# Mutations in a nanobody directed at a MIP18 family-like domain-containing protein

Target, a MIP18 family-like domain-containing protein: MEQMQQVNPLLEYLKEVYDPELGVNIVDLGLVYEVQEEPERVSVRMTLTTPGCPLHDTILGAVKWVLQEHTDHKDVDVQLVWEPQWSPDMMSKEAKEMLGYF

Starting nanobody (VHH): DVQLQASGGGSVQAGGSLRLSCVASQNIANFNIFGWYRQVPGSQRERVALIIVDFPTYAGSVEGRFTISRDNAKNSIYLQMNNLKPEDSAVYYCRAGDSEDYWGQGTQVTVSS

Structure prediction before any mutation:
């Protein structure tokens, strides 16, 4: 089967959420580790660039808003994790170029 | 318990401008996520603007024409709508919060050609 089933529409929706300090969406930053729509909920496993970020609740709230809008208001469970630890290598090529990582 | 009241809708000819306002019952400095949505009868509600802290984003159909902003001194969130088109006619709703969401009642915008 050559058609990729890993084009996850939930990941495309999450590109609407931007980190307000960096001005880059959280998917291109490599912050979203897993997102899955289940029968009764949407589950997200994600991280942030720093553990002490004062905006973590804000970013997680925006994730919930966006996913609820695209999943007929399913309950959204966002799990903030610190393993694996985020690094700049997790960013997309586009995000690295925008932020000056080569 | 947060209440939002949206206002500023009305009738305008195409090319005109309107400014929508949304006044919160609590200090909006306590919230970091705000949005404006619109709905045409028979269609799904769509988000036209989102602001996270001070970083705004817009639906492609309104980018360059609409501006979301907030004024903490007036406890208000705004949507400035310029160069209005008939397809912008809808009921507009404001939304605020982070982990919990609060909605305003709608305000009607009607743009005649």

The site comprised a helical face of the target, running from L55 to E69, and a neighbouring patch formed by E16, Y18, P20 and G23. The nanobody's CDR1 lay against the helix, CDR2 reached across to the patch, and all three CDRs met at target W65. Framework residues Y37 and R47 engaged the site's glutamates.

Residues are numbered sequentially along each chain, without an antibody numbering scheme. All structures and binding effects described here were computed, and none was measured. Each mutant was built on and compared with the parent sequence, meaning the best design up to that point.

## L50I

Replacing L50 in CDR2 with isoleucine sent computed binding down. Both isomers rested against target W65, but in the mutant binder I52 lost contact with target P20, even as binder D101 gained a hydrogen bond to W65. Moving the side-chain branch closer to the backbone may have disturbed the seating of CDR2.

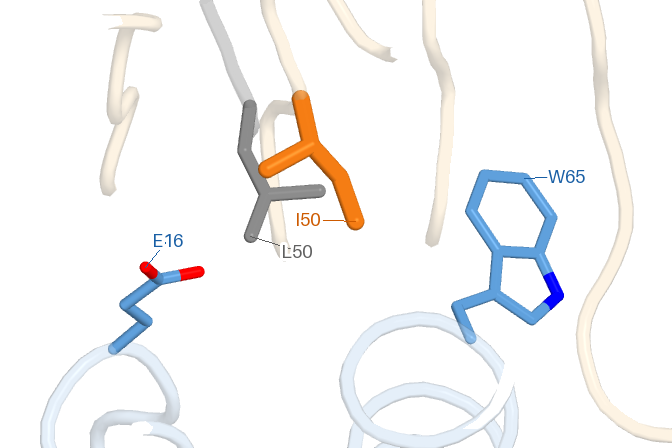
L50I beside target E16 and W65, with the old side chain in gray, the new one in orange and target residues in blue. In every panel, a dashed line is a polar contact in that particular model; some don't hold up in repeat predictions, and the text doesn't count them.

## F34M

With F34M in CDR1, computed binding stayed about level, and the parent sequence was retained. The aromatic ring and the flexible thioether each only grazed target W65, which probably explains the tolerance. Added packing between binder R47 and target E69 brought no evident benefit.

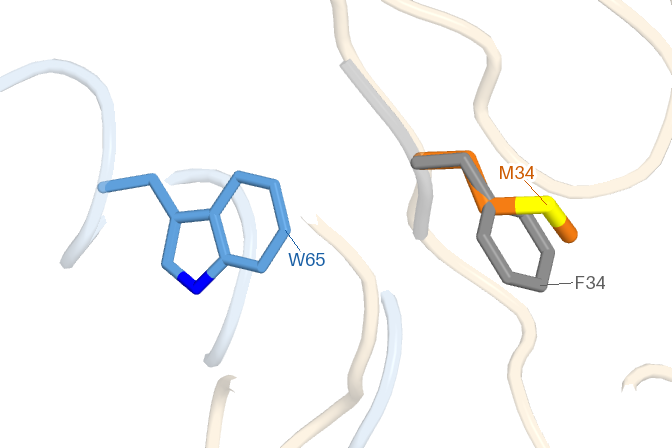
F34M next to target W65.

## F34M and G97S

When F34M was combined with G97S in CDR3, computed binding went down sharply. The complex could not be modelled reliably. Since F34M alone had been neutral, suspicion fell on the loss of G97, which lay at the edge of target W65. Glycine's small size or backbone freedom may have been needed there.

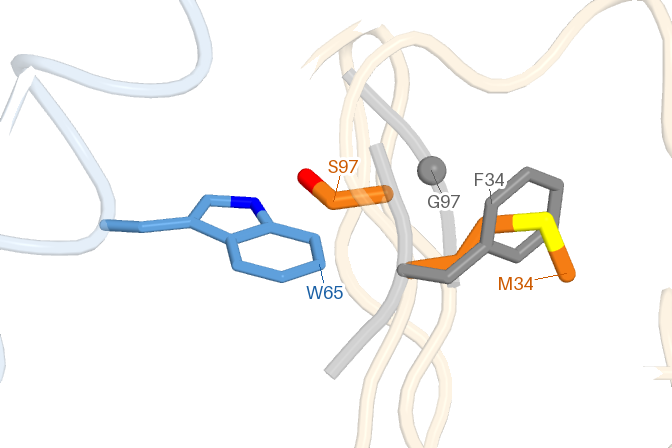
F34M and G97S superimposed on the parent pose, near target W65.

## F34W and R95T

F34W in CDR1 together with R95T in CDR3 drove computed binding far down. Binder R95 had lain against target W65 and formed a salt bridge with target E69, a dual role that short, neutral threonine could hardly fill. The larger ring at position 34 might also have caused crowding, but no dependable pose emerged and the two effects could not be separated.

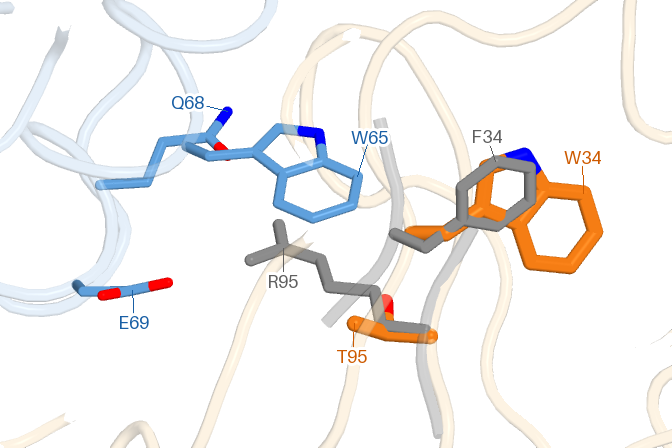
F34W and R95T overlaid on the parent pose, with target W65, Q68 and E69.

## R95Q

Computed binding went down steeply with R95Q alone, and the nanobody could not be placed with confidence. Glutamine is fairly long and polar, but lacks the flat, positive guanidinium group that can both lie on an indole and pair with a carboxylate. That combination appeared important opposite target W65 and E69.

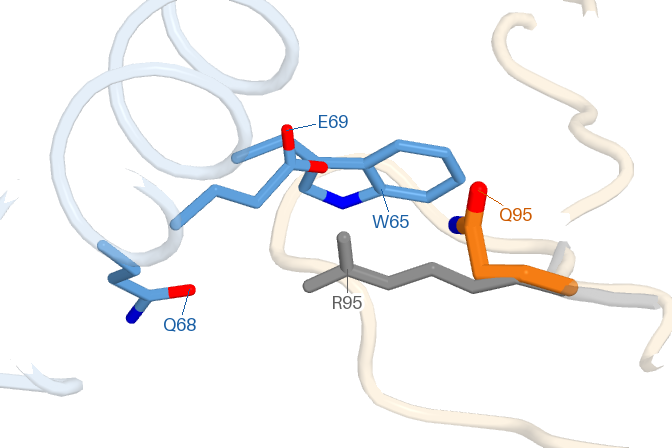
R95Q set onto the parent pose, facing target W65, Q68 and E69.

## V53A

Shortening V53 in CDR2 to alanine brought computed binding up, and this mutant became the parent sequence. Alanine touched target P20 and L55 just as valine had, so the contacts did not explain the gain. A methyl group may simply have fitted this hydrophobic spot with less strain.

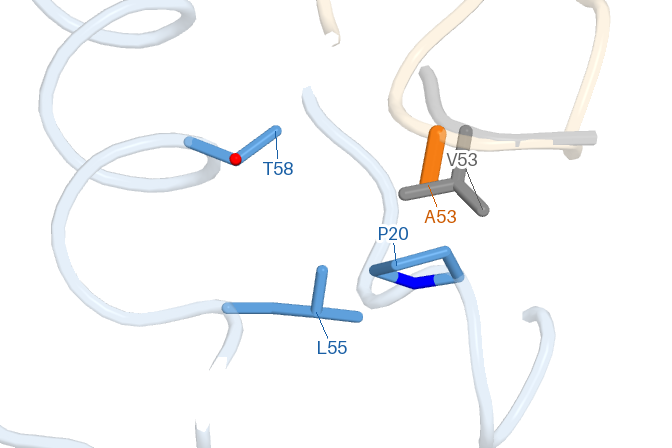
V53A among target P20, L55 and T58.

## G97Y

The CDR3 mutation G97Y took computed binding down. Tyrosine settled against target W65 and hydrogen-bonded to target Q68, but the nanobody shifted. Binder I33 came away from target T58 and G61, and binder Y37 lost its hydrogen bond to target E69. Making room for the ring apparently cost more than its contacts returned.

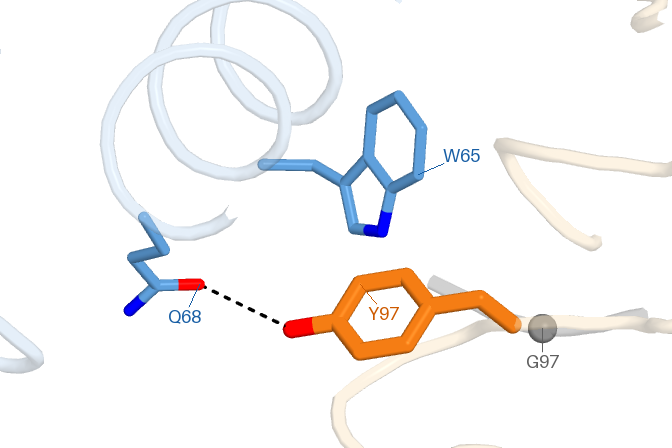
G97Y with target W65 and Q68, the parent binder superimposed on the mutant's pose.

## I33V

With I33V in CDR1, computed binding went down by a large margin. Isoleucine had spanned target T58, G61, A62 and W65, whereas valine, a carbon smaller, reached only T58 and W65. Small residues such as G61 and A62 leave a shallow hollow on a helix, and in this sequence valine seemed to leave it unfilled.

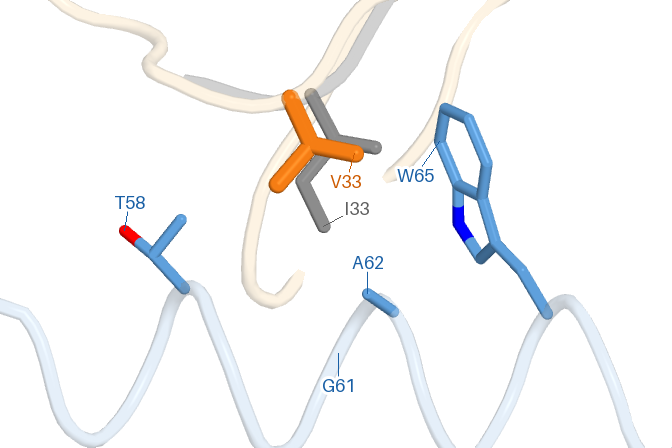
I33V opposite target T58, G61, A62 and W65.

## I33R and F55V

Pairing I33R in CDR1 with F55V in CDR2 sent computed binding far down, leaving no trustworthy model of the complex. Arginine brought a long, charged side chain to the position that had fitted over target G61 and A62. Valine removed the ring that had covered target Y18, P20 and G23. Either change could have been responsible.

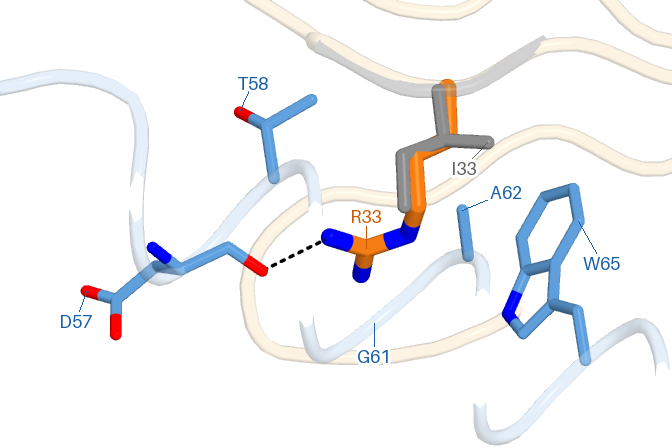
I33R with target D57, T58, G61, A62 and W65.

## T57K and D98N

Computed binding was essentially unchanged by T57K in CDR2 plus D98N in CDR3, and neither was kept. Binder K57 exchanged target Y18 for the oppositely charged E16. Binder N98 packed against target D57 and T58 and hydrogen-bonded to T58 and, through the backbone, W65, perhaps helped by the removal of a negative charge near D57. Further hydrogen bonds appeared elsewhere, but binder I52 lost target V17 and P20, and binder F55 lost target G23. The polar gains and packing losses may have cancelled.

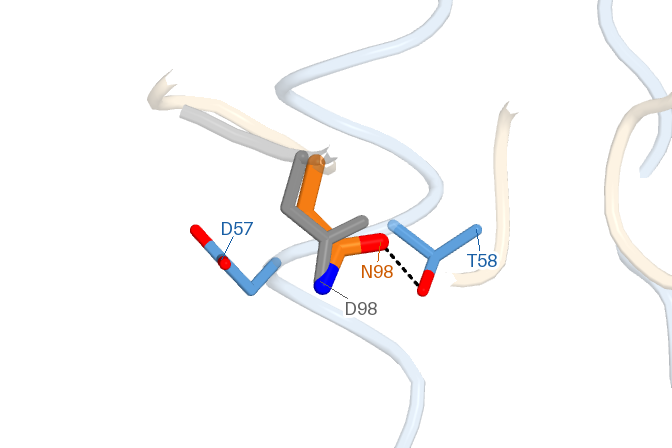
D98N alongside target D57 and T58.

## T57V

Computed binding went down with T57V, which swapped a hydroxyl in CDR2 for a methyl group. Valine gave up threonine's contact with target Y18 and only brushed E16. Packing of binder I52 on target P20 and of binder D101 on target W65 also disappeared. Because the two side chains are similar in shape, polarity probably mattered here.

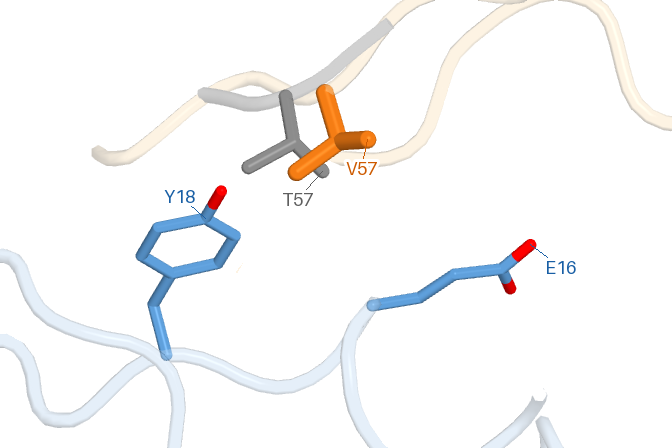
T57V near target E16 and Y18.

## N32S and I33V

The adjacent CDR1 mutations N32S and I33V moved computed binding up, and both joined V53A in the parent sequence. Binder N32 had packed against and hydrogen-bonded to target T58. In a shifted pose, S32 bonded to the T58 backbone and also covered G61 and A62, while binder V33 kept only W65. Binder A53 gained target T58 and I59, although binder Y37 and R47 lost their hold on target E69.

This mutant differed from the I33V single mutant only by N32S, so serine accounted for the reversal, possibly by letting the loop settle closer to the helix. Its effect alongside I33 was not tested.

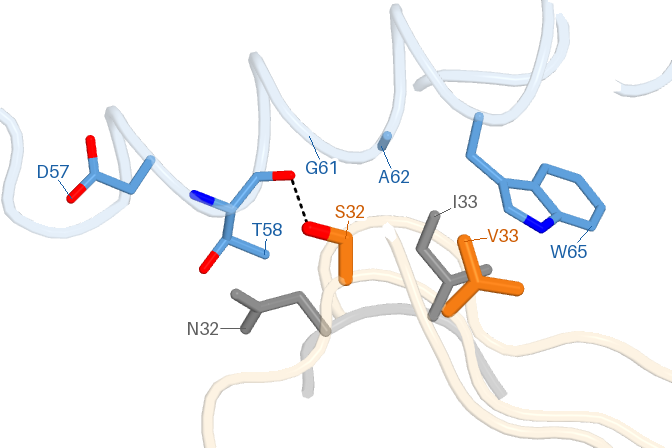
N32S and I33V against target T58, G61, A62 and W65, with the parent binder overlaid on the mutant's pose.

## I52Q

Computed binding went up with I52Q in CDR2, which was carried into the parent sequence. Isoleucine had by then been only skimming the target. Glutamine hydrogen-bonded to the backbones of target Y18 and T58 and packed against both residues, as well as P20 and A62. Its reach and terminal amide seemed well suited to bridging the target's loop and helix. The pose shifted again, with binder S32 moving from target G61 and A62 towards D57 and binder V33 regaining T58.

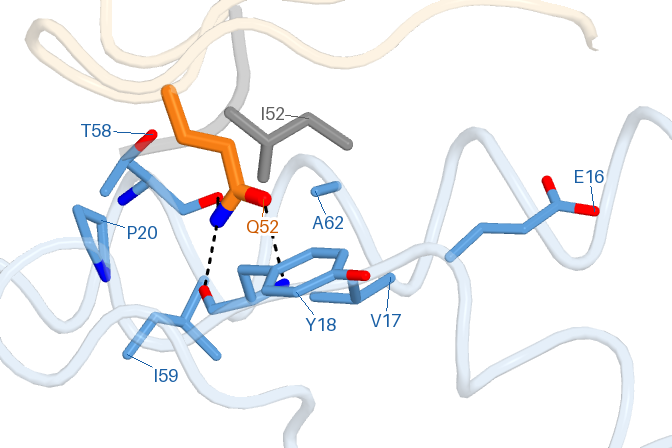
I52Q among target Y18, P20, T58 and A62, with the parent binder placed on the mutant's pose.

## R95N

R95N in CDR3 pulled computed binding down heavily, and no reliable pose was found. In the parent sequence, arginine still lay on target W65 but now hydrogen-bonded to target Q68. Asparagine was probably too short to do the same and, like glutamine and threonine, offered the indole no positive charge.

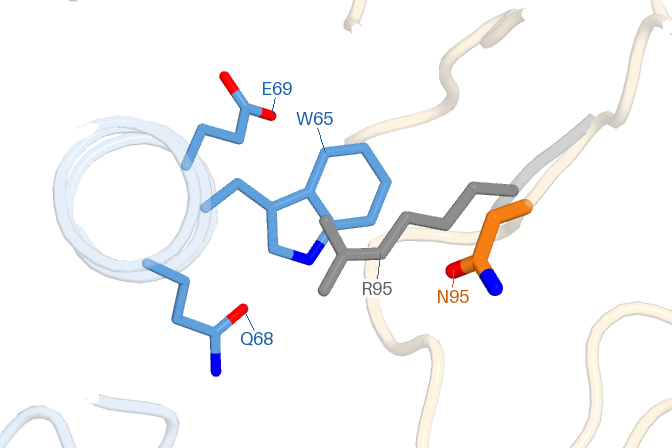
R95N superimposed on the parent pose, beside target W65, Q68 and E69.

## F31M and G97S

With F31M in CDR1 and G97S in CDR3, computed binding went down markedly. Neither residue at position 31 touched the target consistently. Serine pressed on target W65, while binder D101 lost its packing there and binder V33 lost target A62. This fitted the idea that a side chain at position 97 displaces other contacts, although an effect of F31M on CDR1's shape could not be excluded.

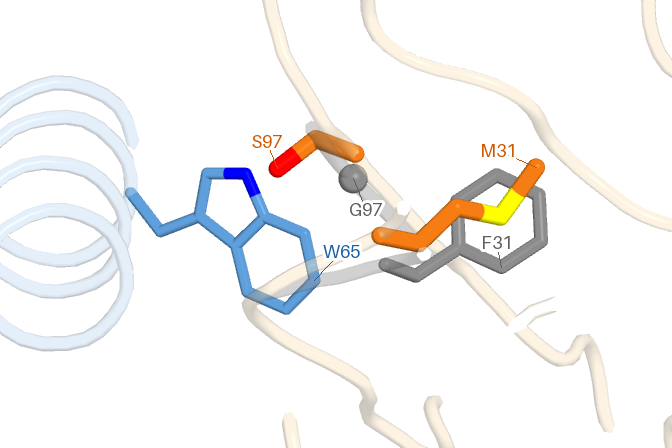
F31M and G97S with target W65.

## V33A and A53N

V33A in CDR1 combined with A53N in CDR2 took computed binding a long way down. Valine had by now spanned target T58, G61, A62 and W65, but alanine reached only W65. Position 53 remained in marginal contact, and binder Q52 lost its hydrogen bond to the target T58 backbone. Binder S32 and D101 also lost packing. Too little bulk at 33, too much at 53, or both could explain the result.

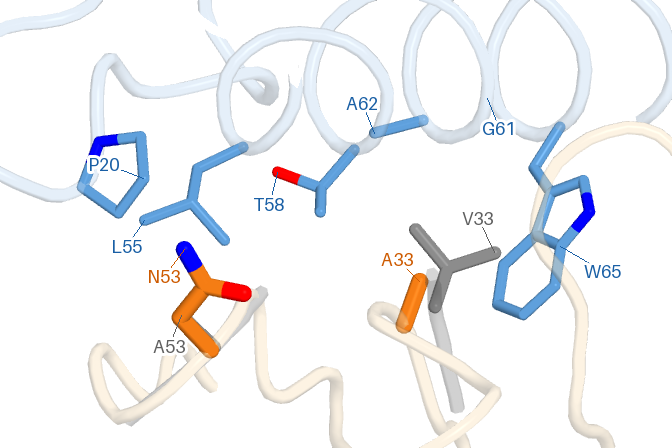
V33A and A53N facing target P20, L55, T58, G61, A62 and W65.

## V33W

Enlarging V33 in CDR1 to tryptophan sent computed binding sharply down. No convincing complex was obtained, but the indole was plausibly too large for the shallow surface that valine had covered at target G61 and A62.

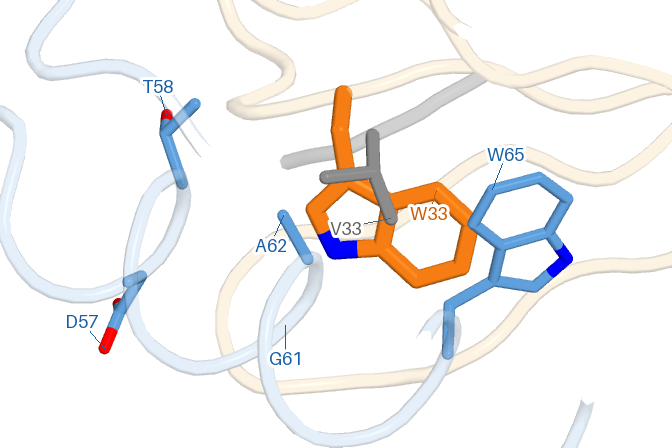
V33W opposite target D57, T58, G61, A62 and W65.

## G35Y

Computed binding went far down with G35Y in CDR1, and the nanobody's placement became uncertain. Glycine had made only glancing contact with target W65. A tyrosine there may have collided with that residue or with the binder side chains around it.

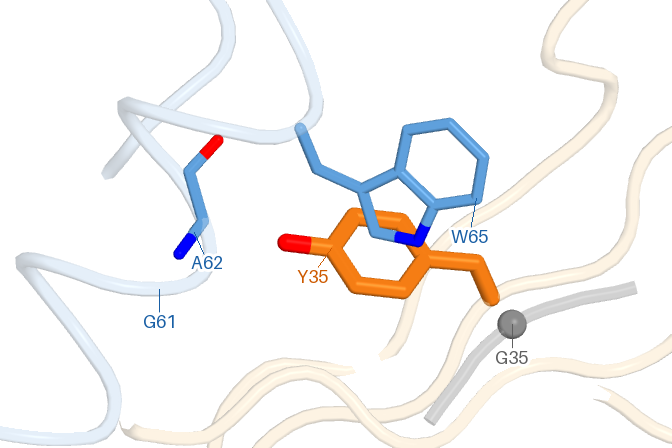
G35Y near target G61, A62 and W65.

## The final design: N32S, I33V, I52Q and V53A

The best design overall had this sequence: DVQLQASGGGSVQAGGSLRLSCVASQNIANFSVFGWYRQVPGSQRERVALIQADFPTYAGSVEGRFTISRDNAKNSIYLQMNNLKPEDSAVYYCRAGDSEDYWGQGTQVTVSS

Its computed binding was far above that of the starting nanobody, and its interface was predicted with confidence.

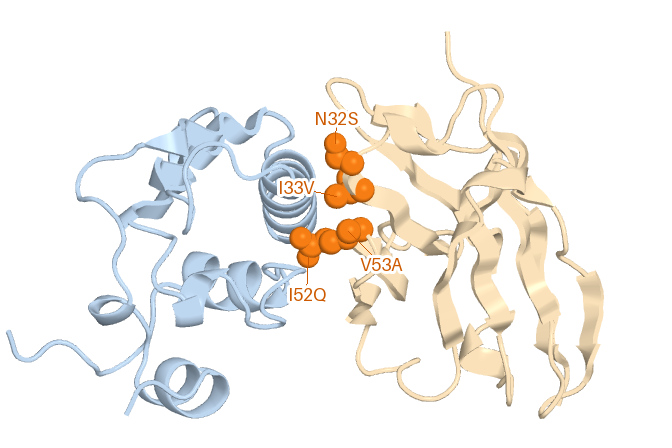
The whole final complex, with the target in pale blue, the binder in pale orange and the side chains changed by N32S, I33V, I52Q and V53A as orange spheres.

## What the predictions favored

The predictions favored a binder that surrounded target W65, using aliphatic side chains at positions 33 and 50, arginine at 95 and aspartate at 101. Polar contacts flanked this core: binder R95 bonded to target Q68, D101 paired with K64, Y37 bonded to E69, and R47 formed salt bridges with E16 and E69.

Along the target helix, the preferred arrangement was serine at binder position 32 with valine at 33, the valine succeeding only in that company. In CDR2, the predictions favored glutamine at 52 to link the backbones of target Y18 and T58, and a small alanine at 53. The aromatic F55 and polar T57 of the binder remained against the target loop around Y18.

The predictions argued against replacing binder R95, adding side chains at G35 or G97, placing a bulky ring at 33, and making the seemingly conservative L50I and T57V mutations. Arginine or alanine at 33 also fared badly, though each was tried only with another mutation. New contacts alone did not ensure better computed binding, and had to be weighed against those they displaced.